The target is a bacterial peptidyl-prolyl cis-trans isomerase: MPKPGIKIISEETGSGPEPKKDDRVRVIYDIQLNRGDYLVQDAESVFTLDDREIIAGFRYGLEGMRVGGTRRFRAGPHLCYRELESQKVPKNAVLIFDVKQLDILPPA

The starting binder is a nanobody, numbered sequentially along its chain: QVQLQESGGGLVQAGGSLRLSCAASGSIDDILNIGWYRQAPGKQRELVAHSILYLGLNYADSVKGRFTISRDNAKNTVYLQMNSLKPEDTAVYYCNAKENISRSTADSYWGQGTQVTVSS

Predicted starting complex, target first:
């Protein structure tokens, strides 16, 4: 069940394992503004799951994603940048994430 | 294409501080990952800290609470403030940048490194 402020737009459940707290995950992802503009497209990164230095919208949206799964989800601005402005992200922006879960790595 | 130059390394006693700088030859506004790795003699290079575009920061557990990464996009420079240094922080510190482009074999740029030596 997604956390408050996350809306799953579409997903395919992966057949692989589900990561545990503090696992590292390797993902491919897009980040879009609600109006469709891409902030990041087809990026690959490794994250420590539950790392509080990563924005809550991304962390919450990834919860429960099994290896091999995909998920497109919307995160409300209270989970992202709220009223803060940055380069290409307007105040109170909703962010759309499209994520493919590729792998689980042990903690660093 | 980005070229990176580190500076700010040196010899410091345990408990001391250093600030590393990484000057980029081009804009860092849209760099996907930019940050710091380090390599001690006889060990593999490891992540220290990096900024992930629009998502946040990532620190190695061994430096959390002691090191702080920051960007100055106007100066195209990334900094690593290193406090409470320990002898195990001794290493060559490398700046690394990964472009915000589609990747299965993403281009990654490395500086030449700056030596940090922490004596007891």
């Amino acid at each position: 069940m997604p956390k408050p402020g996350i809306k799953i737009i579409s997903e395919e459940t992966g057949s692989g394992p589900e990561p545990k707290k503090d696992d590292r995950v390797r993902v491919i992802y897009d980040i879009q503004l609600n109006r469709g503009d891409y902030l990041v497209q087809d990026a690959e990164s490794v994250f420590t799951l539950d790392d509080r230095e990563i924005i809550a919208g991304f962390r919450y949206g990834l919860e429960g994603m099994r290896v091999g799964g995909t998920r497109r989800f919307r995160a409300g601005p209270h989970l992202c940048y709220r009223e803060l402005e940055s380069q290409k992200v307007p105040k109170n922006a909703v962010l759309i994430f499209d994520v493919k879960q590729l792998d689980i790595l042990p903690p660093a | 294409q980005v070229q990176l130059q580190e500076s700010g390394g040196g010899l410091v006693q345990a408990g001391g501080s250093l600030r590393l700088s990484c000057a980029a030859s081009g804009s860092i506004d849209d760099i996907l990952n930019i940050g710091w790795y380090r390599q001690a003699p006889g060990k593999q290079r490891e992540l220290v800290a990096h900024s992930i575009l629009y998502l946040g920061l990532n620190y190695a557990d061994s430096v959390k609470g002691r090191f702080t990464i920051s960007r100055d996009n106007a100066k195209n420079t990334v900094y690593l403030q290193m406090n409470s240094l320990k002898p195990e922080d001794t290493a060559v510190y490398y700046c690394n940048a990964k472009e915000n482009i589609s990747r299965s074999t993403a281009d990654s740029y490395w500086g030449q490194g700056t030596q940090v030596t922490v004596s007891s």

All structures and binding effects described here are computed, and none has been measured.

Q: What happens with Tyr54Ser, Asn58Arg and Asn100Leu?

A: In the binder's CDR2, Tyr54 packs against target Leu39, Val40 and Val89 and makes a backbone hydrogen bond with Tyr81, while Asn58 grazes Val46 and Asp51. In CDR3, Asn100 hydrogen-bonds to the backbone of target Leu39. Computed binding goes down sharply, and no reliable pose emerges. Losing the aromatic ring may contribute, but the mutations cannot be separated.

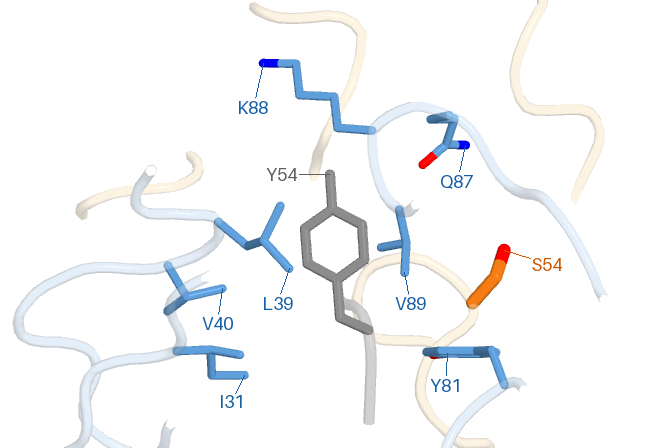
Tyr54Ser overlaid on the earlier pose near target Leu39, Val40 and Val89, with the old side chain gray, the new orange and target residues blue. Only one of the repeated predictions is pictured each time, with dashes for its possible hydrogen bonds; the text follows the consensus of the predictions, so the two can differ.

Q: How does Asn100Val fare alone?

A: Asn100's amide bonds to target Leu39. The modelled interface deteriorates and its placement becomes uncertain, plausibly because valine's side chain cannot hydrogen-bond.

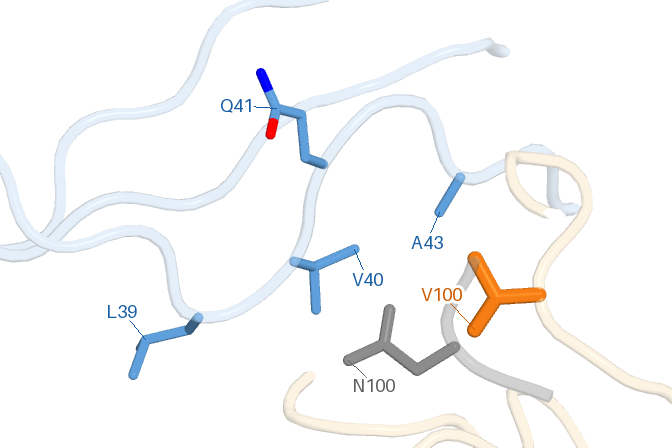
Asn100Val with target Leu39, Val40 and Gln41.

Q: What about Asp30Ala, Ile52Met and Leu53Phe?

A: Asp30, in CDR1, forms a salt bridge with target Lys88. In CDR2, Ile52 rests on target Phe47 and Leu53 on Val40. Computed binding goes far down, without a dependable pose. Either the lost charge or the reshaped hydrophobic side chains could be responsible.

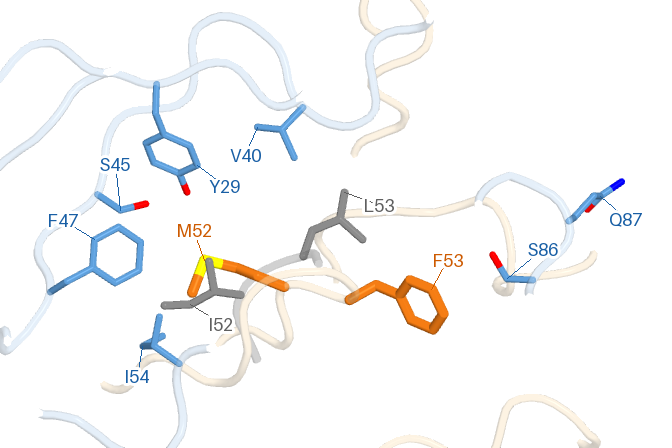
Ile52Met and Leu53Phe with target Val40 and Phe47.

Q: What does Tyr54Arg do by itself?

A: Tyr54 lies against target Leu39, Val40 and Val89. The modelled interface deteriorates badly, leaving the binder's position unresolved. A flexible, charged side chain probably suits this greasy patch less than a flat ring does.

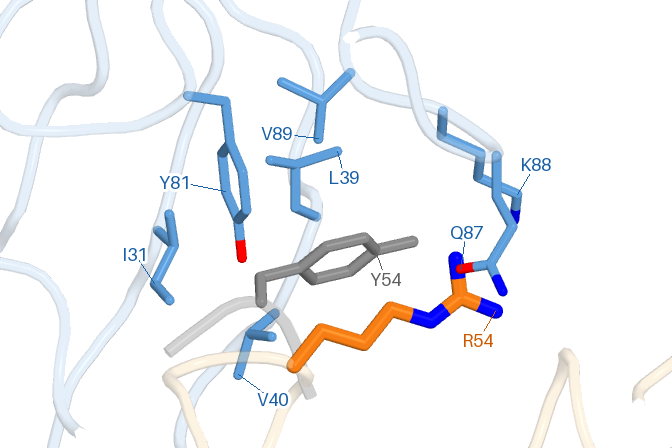
Tyr54Arg overlaid on the earlier pose near target Leu39, Val40 and Val89.

Q: What follows from Gly56Lys?

A: Gly56, in CDR2, only brushes target Glu53 and Ile54. Down goes computed binding, by a wide margin, and the pose is doubtful. Despite the nearby acid, a lysine may crowd the loop or disfavor a backbone shape that glycine permits.

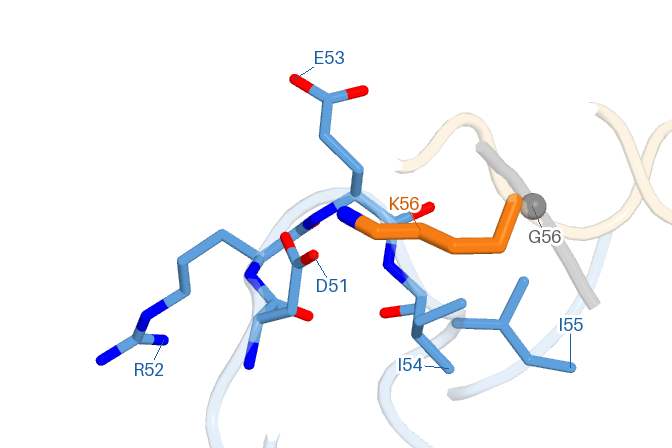
Gly56Lys overlaid on the earlier pose near target Glu53 and Ile54.

Q: And Gly56Tyr?

A: This replaces the same lightly contacting glycine. The modelled interface deteriorates greatly, with no settled pose. Two chemically different large residues fare alike, suggesting that space or backbone geometry matters here.

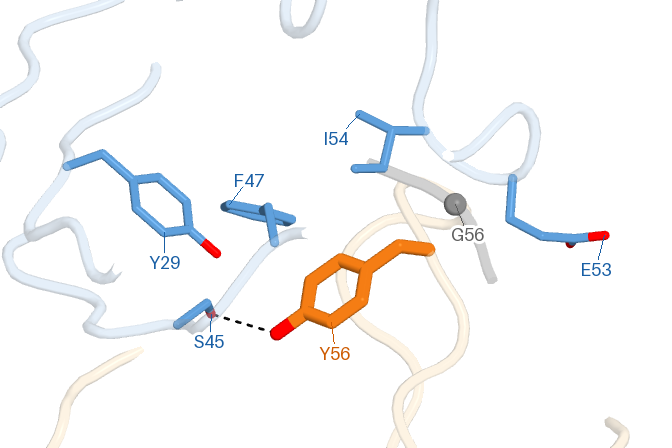
Gly56Tyr with target Phe47, Glu53 and Ile54.

Q: How do Asp29Phe, Leu57Tyr and Ser102His combine?

A: Asp29 in CDR1 grazes target Gln87, and Ser102 in CDR3 grazes Gln41 and Asp42. CDR2's Leu57 shares a backbone-to-backbone hydrogen bond with target Glu53. Computed binding goes down steeply, and docking is uncertain. None of the old side chains has a substantial contact, so the contacts do not explain this.

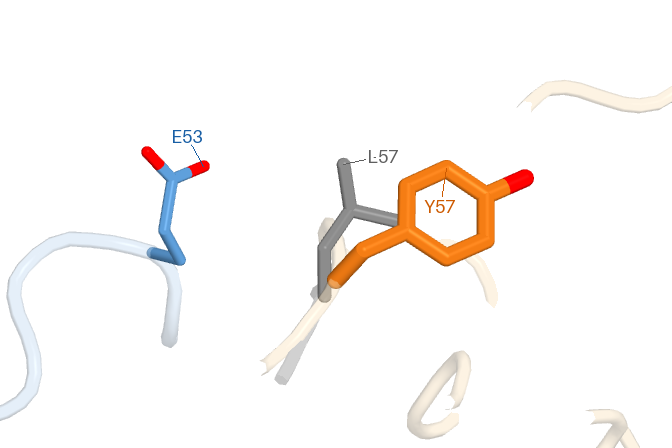
Leu57Tyr overlaid on the earlier pose beside target Glu53.

Q: What if Tyr54Gly and Leu57Thr accompany Asn100Val?

A: Tyr54 covers the target's hydrophobic patch, Leu57 pairs with the Glu53 backbone, and Asn100 bonds to Leu39. The modelled interface deteriorates, with no trustworthy pose. Asn100Val alone gives a broadly similar decline, so the cost of removing the ring is unclear here.

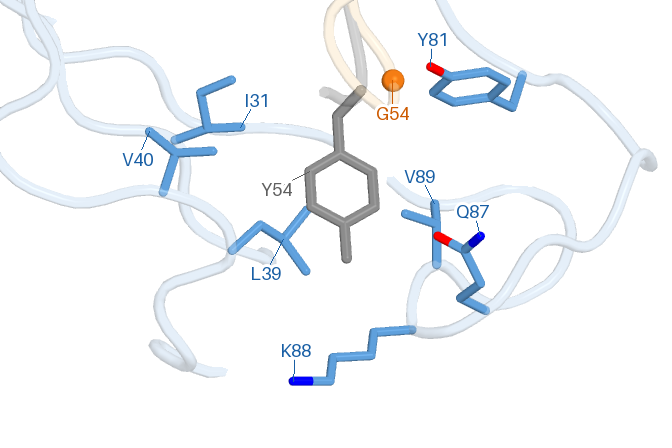
Tyr54Gly overlaid on the earlier pose near target Leu39, Val40 and Tyr81.

Q: What is the effect of Leu32Arg?

A: Leu32, in CDR1, packs against target Ala43. Computed binding goes down and the arrangement is unresolved. A long, charged side chain may be a poor substitute at this nonpolar contact.

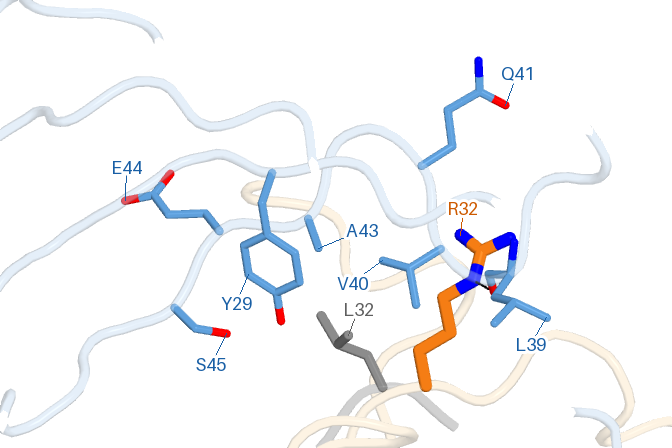
Leu32Arg with target Val40, Ala43 and Glu44.

Q: What comes of Leu32Val, Tyr54His and Leu57Met?

A: The old residues meet target Ala43, the patch around Val40, and the Glu53 backbone, respectively. A large deterioration of the modelled interface follows, with no convincing pose. Valine is shorter than leucine and histidine smaller than tyrosine, so nonpolar packing may suffer at both sites.

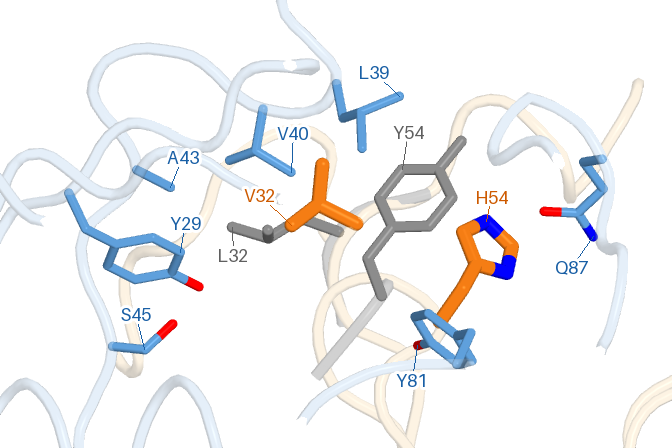
Tyr54His and Leu32Val overlaid on the earlier pose near target Val40, Ala43 and Tyr81.

Q: What about Tyr54Gly and Leu57Thr with Asn100Leu?

A: Tyr54 and Asn100 both contact target Leu39, and Leu57 bonds to Glu53. Computed binding goes down, much as with valine at 100, and the pose stays uncertain. Leucine likewise cannot replace the amide's hydrogen bond, though the other mutations may contribute.

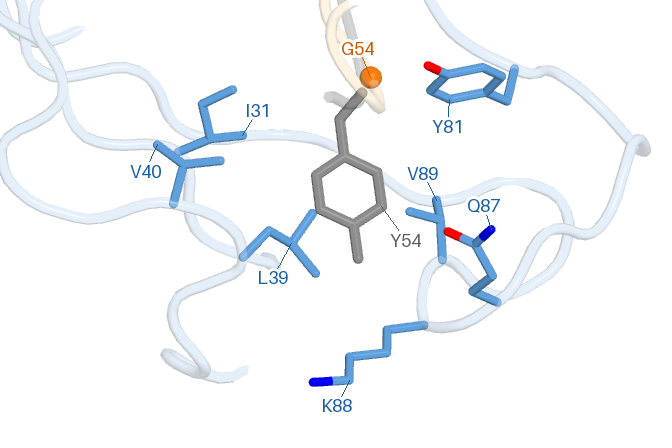
Tyr54Gly overlaid on the earlier pose near target Leu39, Val40 and Val89.

Q: How do Ile52Ser, Tyr54Ala and Leu57Ile fare?

A: Within CDR2, Ile52 touches target Phe47, Tyr54 the Val40 patch, and Leu57 the Glu53 backbone. The modelled interface deteriorates severely, and no clear pose forms. Trimming two packing side chains together probably leaves too little hydrophobic surface.

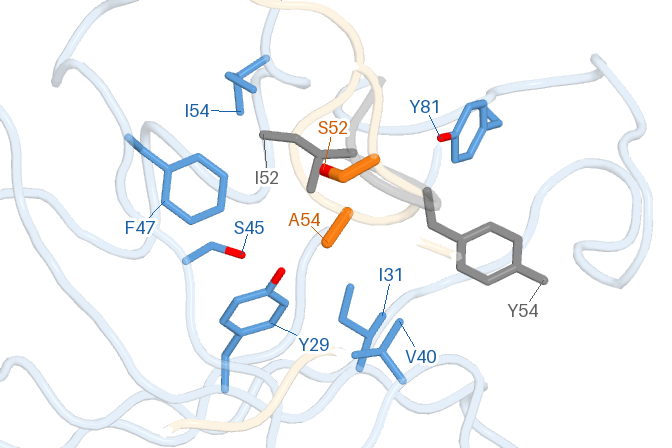
Tyr54Ala and Ile52Ser overlaid on the earlier pose near target Val40, Phe47 and Tyr81.

Q: What happens with Leu55Val, Ile101Val and Ser102Arg?

A: CDR2's Leu55 sits among target Tyr29, Ile31, Phe47, Ile55 and Phe58, and bonds backbone to backbone with Ile55. In CDR3, Ile101 and Ser102 only skim target Gln41 and Asp42. Computed binding goes up greatly, and all three mutations carry forward in the best design so far.

Val55 keeps the backbone bond and packs against target Tyr29, Ile54 and Phe58. Val101 remains peripheral, while Arg102 lies against Gln41 and Asp42, forming a salt bridge with the latter. Binder Leu32 gains contact with target Val40 as Leu53 loses it, and Tyr54 gives up its bond to Tyr81. The new charge pair and a better-fitting valine are both plausible causes, but neither is isolated.

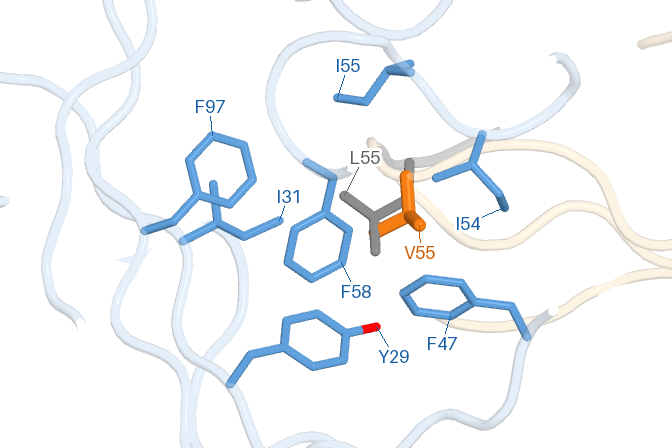
Leu55Val with target Tyr29, Ile54, Ile55 and Phe58.

Q: From there, what do Tyr54Lys, Val55Leu and Val101Leu do?

A: Tyr54 now packs against target Leu39, Val40, Glu83 and Val89 and hydrogen-bonds to Ser86. Val55 nestles by target Tyr29 and Phe58, and Val101 grazes Gln41 and Asp42. The modelled interface deteriorates drastically, losing its defined pose. Lysine may misfit as arginine seems to at 54, so this does not show that valine beats leucine at 55.

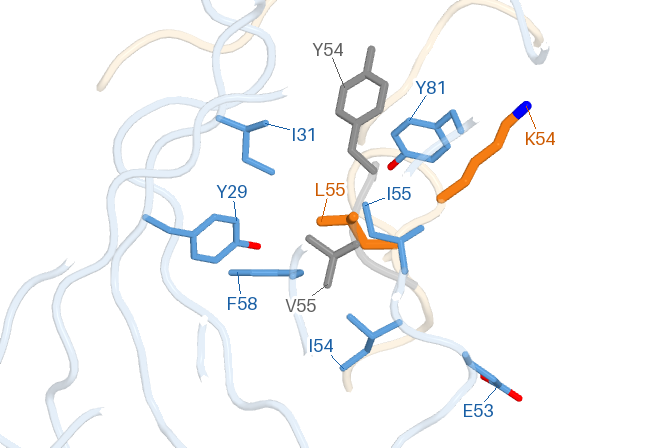
Val55Leu and Tyr54Lys with target Tyr29, Phe58 and Tyr81.

Q: What does Ser51Pro do?

A: Ser51, in CDR2, has no consistent contact with the target. Computed binding goes up, and the proline is kept in the best design so far.

Pro51 makes no lasting contact either, but the binder shifts. In CDR1, Ile28 now packs against target Gln87, Asp29 forms a salt bridge with Lys88, and Asp30 hydrogen-bonds to Ser86. Leu32 leaves target Val40 and Ala43, and Val55 leaves Ile54. Proline restricts the backbone, so it may act indirectly by reshaping CDR2.

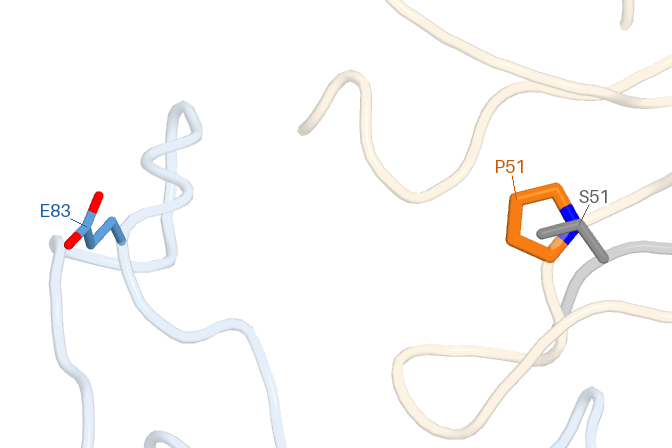
Ser51Pro with target Glu83.

Q: What about Tyr54Ser, Arg102Pro and Ser104Phe?

A: Tyr54 packs on the target's Val40 patch and again bonds with Tyr81. In CDR3, Arg102 now just brushes target Gln41, and Ser104 skims Asp42 and Glu44. Computed binding goes down heavily, with placement in doubt. The missing ring could explain it, as could a proline distorting CDR3.

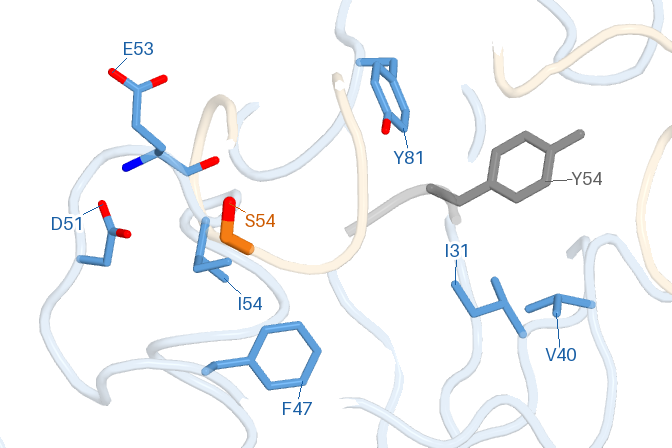
Tyr54Ser overlaid on the earlier pose near target Ile31, Val40 and Tyr81.

Q: How do Asp30Asn, Tyr54Phe and Tyr59Trp fare?

A: Asp30 hydrogen-bonds to target Ser86 and rests against Lys88. Tyr54 contacts the Val40 patch and Tyr81, and CDR2's Tyr59 packs on target Glu53. The modelled interface deteriorates a great deal, without a reliable pose. Even these conservative mutations remove a charge and a hydroxyl and enlarge a ring, any of which might matter.

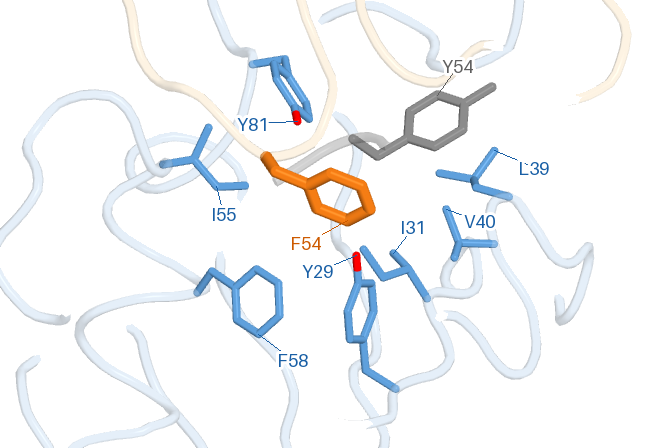
Tyr54Phe with target Leu39, Val40 and Tyr81.

Q: What comes of Asp30Tyr, Tyr59Phe and Ser104Ala?

A: Asp30 meets target Ser86 and Lys88, Tyr59 lies on Glu53, and Ser104 grazes Asp42 and Glu44. Computed binding goes far down, and the pose is unresolved. Losing the acid beside Lys88 is a plausible cause, though Asp30 is never changed alone.

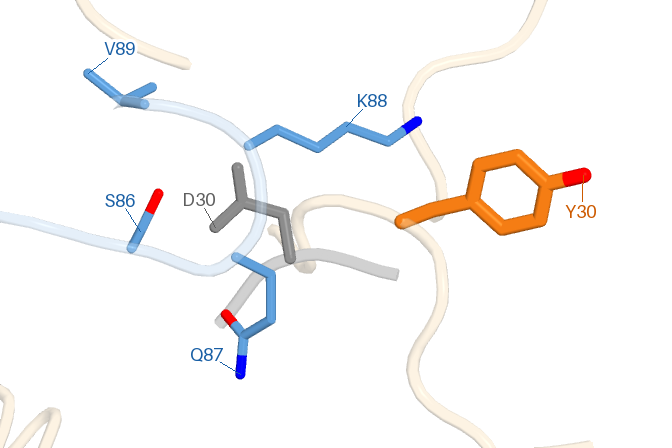
Asp30Tyr overlaid on the earlier pose near target Ser86, Gln87 and Lys88.

The best design overall carries Ser51Pro, Leu55Val, Ile101Val and Ser102Arg, with a confidently modelled interface and computed binding far above the start: QVQLQESGGGLVQAGGSLRLSCAASGSIDDILNIGWYRQAPGKQRELVAHPILYVGLNYADSVKGRFTISRDNAKNTVYLQMNSLKPEDTAVYYCNAKENVRRSTADSYWGQGTQVTVSS

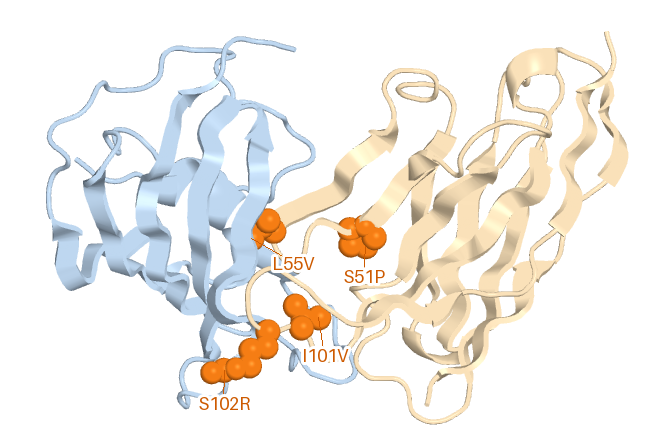
The final complex, with the target pale blue, the binder pale orange and the mutated side chains as orange spheres.

The predictions favor a binder anchored through CDR2. It has tyrosine at 54 against target Leu39, Val40 and Val89, a compact hydrophobic residue at 55 against Tyr29 and Phe58, and Tyr59 on Glu53. Glycine at 56 sits between backbone bonds to target Ile55 and Glu53, and proline at 51 appears to help position the binder.

In the favored pose, CDR1 offers acids at 29 and 30 to target Lys88 and Ser86, and a nonpolar Leu32 to Tyr81, Leu84 and Val89. Framework Asn73 and Asn76 hydrogen-bond to target Glu85 and Gln87, while CDR3's Val101 and Arg103 pack against Val40 and Asp42. Arg102 belongs to the favored sequence, but its salt bridge does not persist.

The clearest things to avoid, each predicted to weaken binding when tried alone on the starting design, are arginine at 32 or 54, bulky residues at 56, and valine in place of Asn100.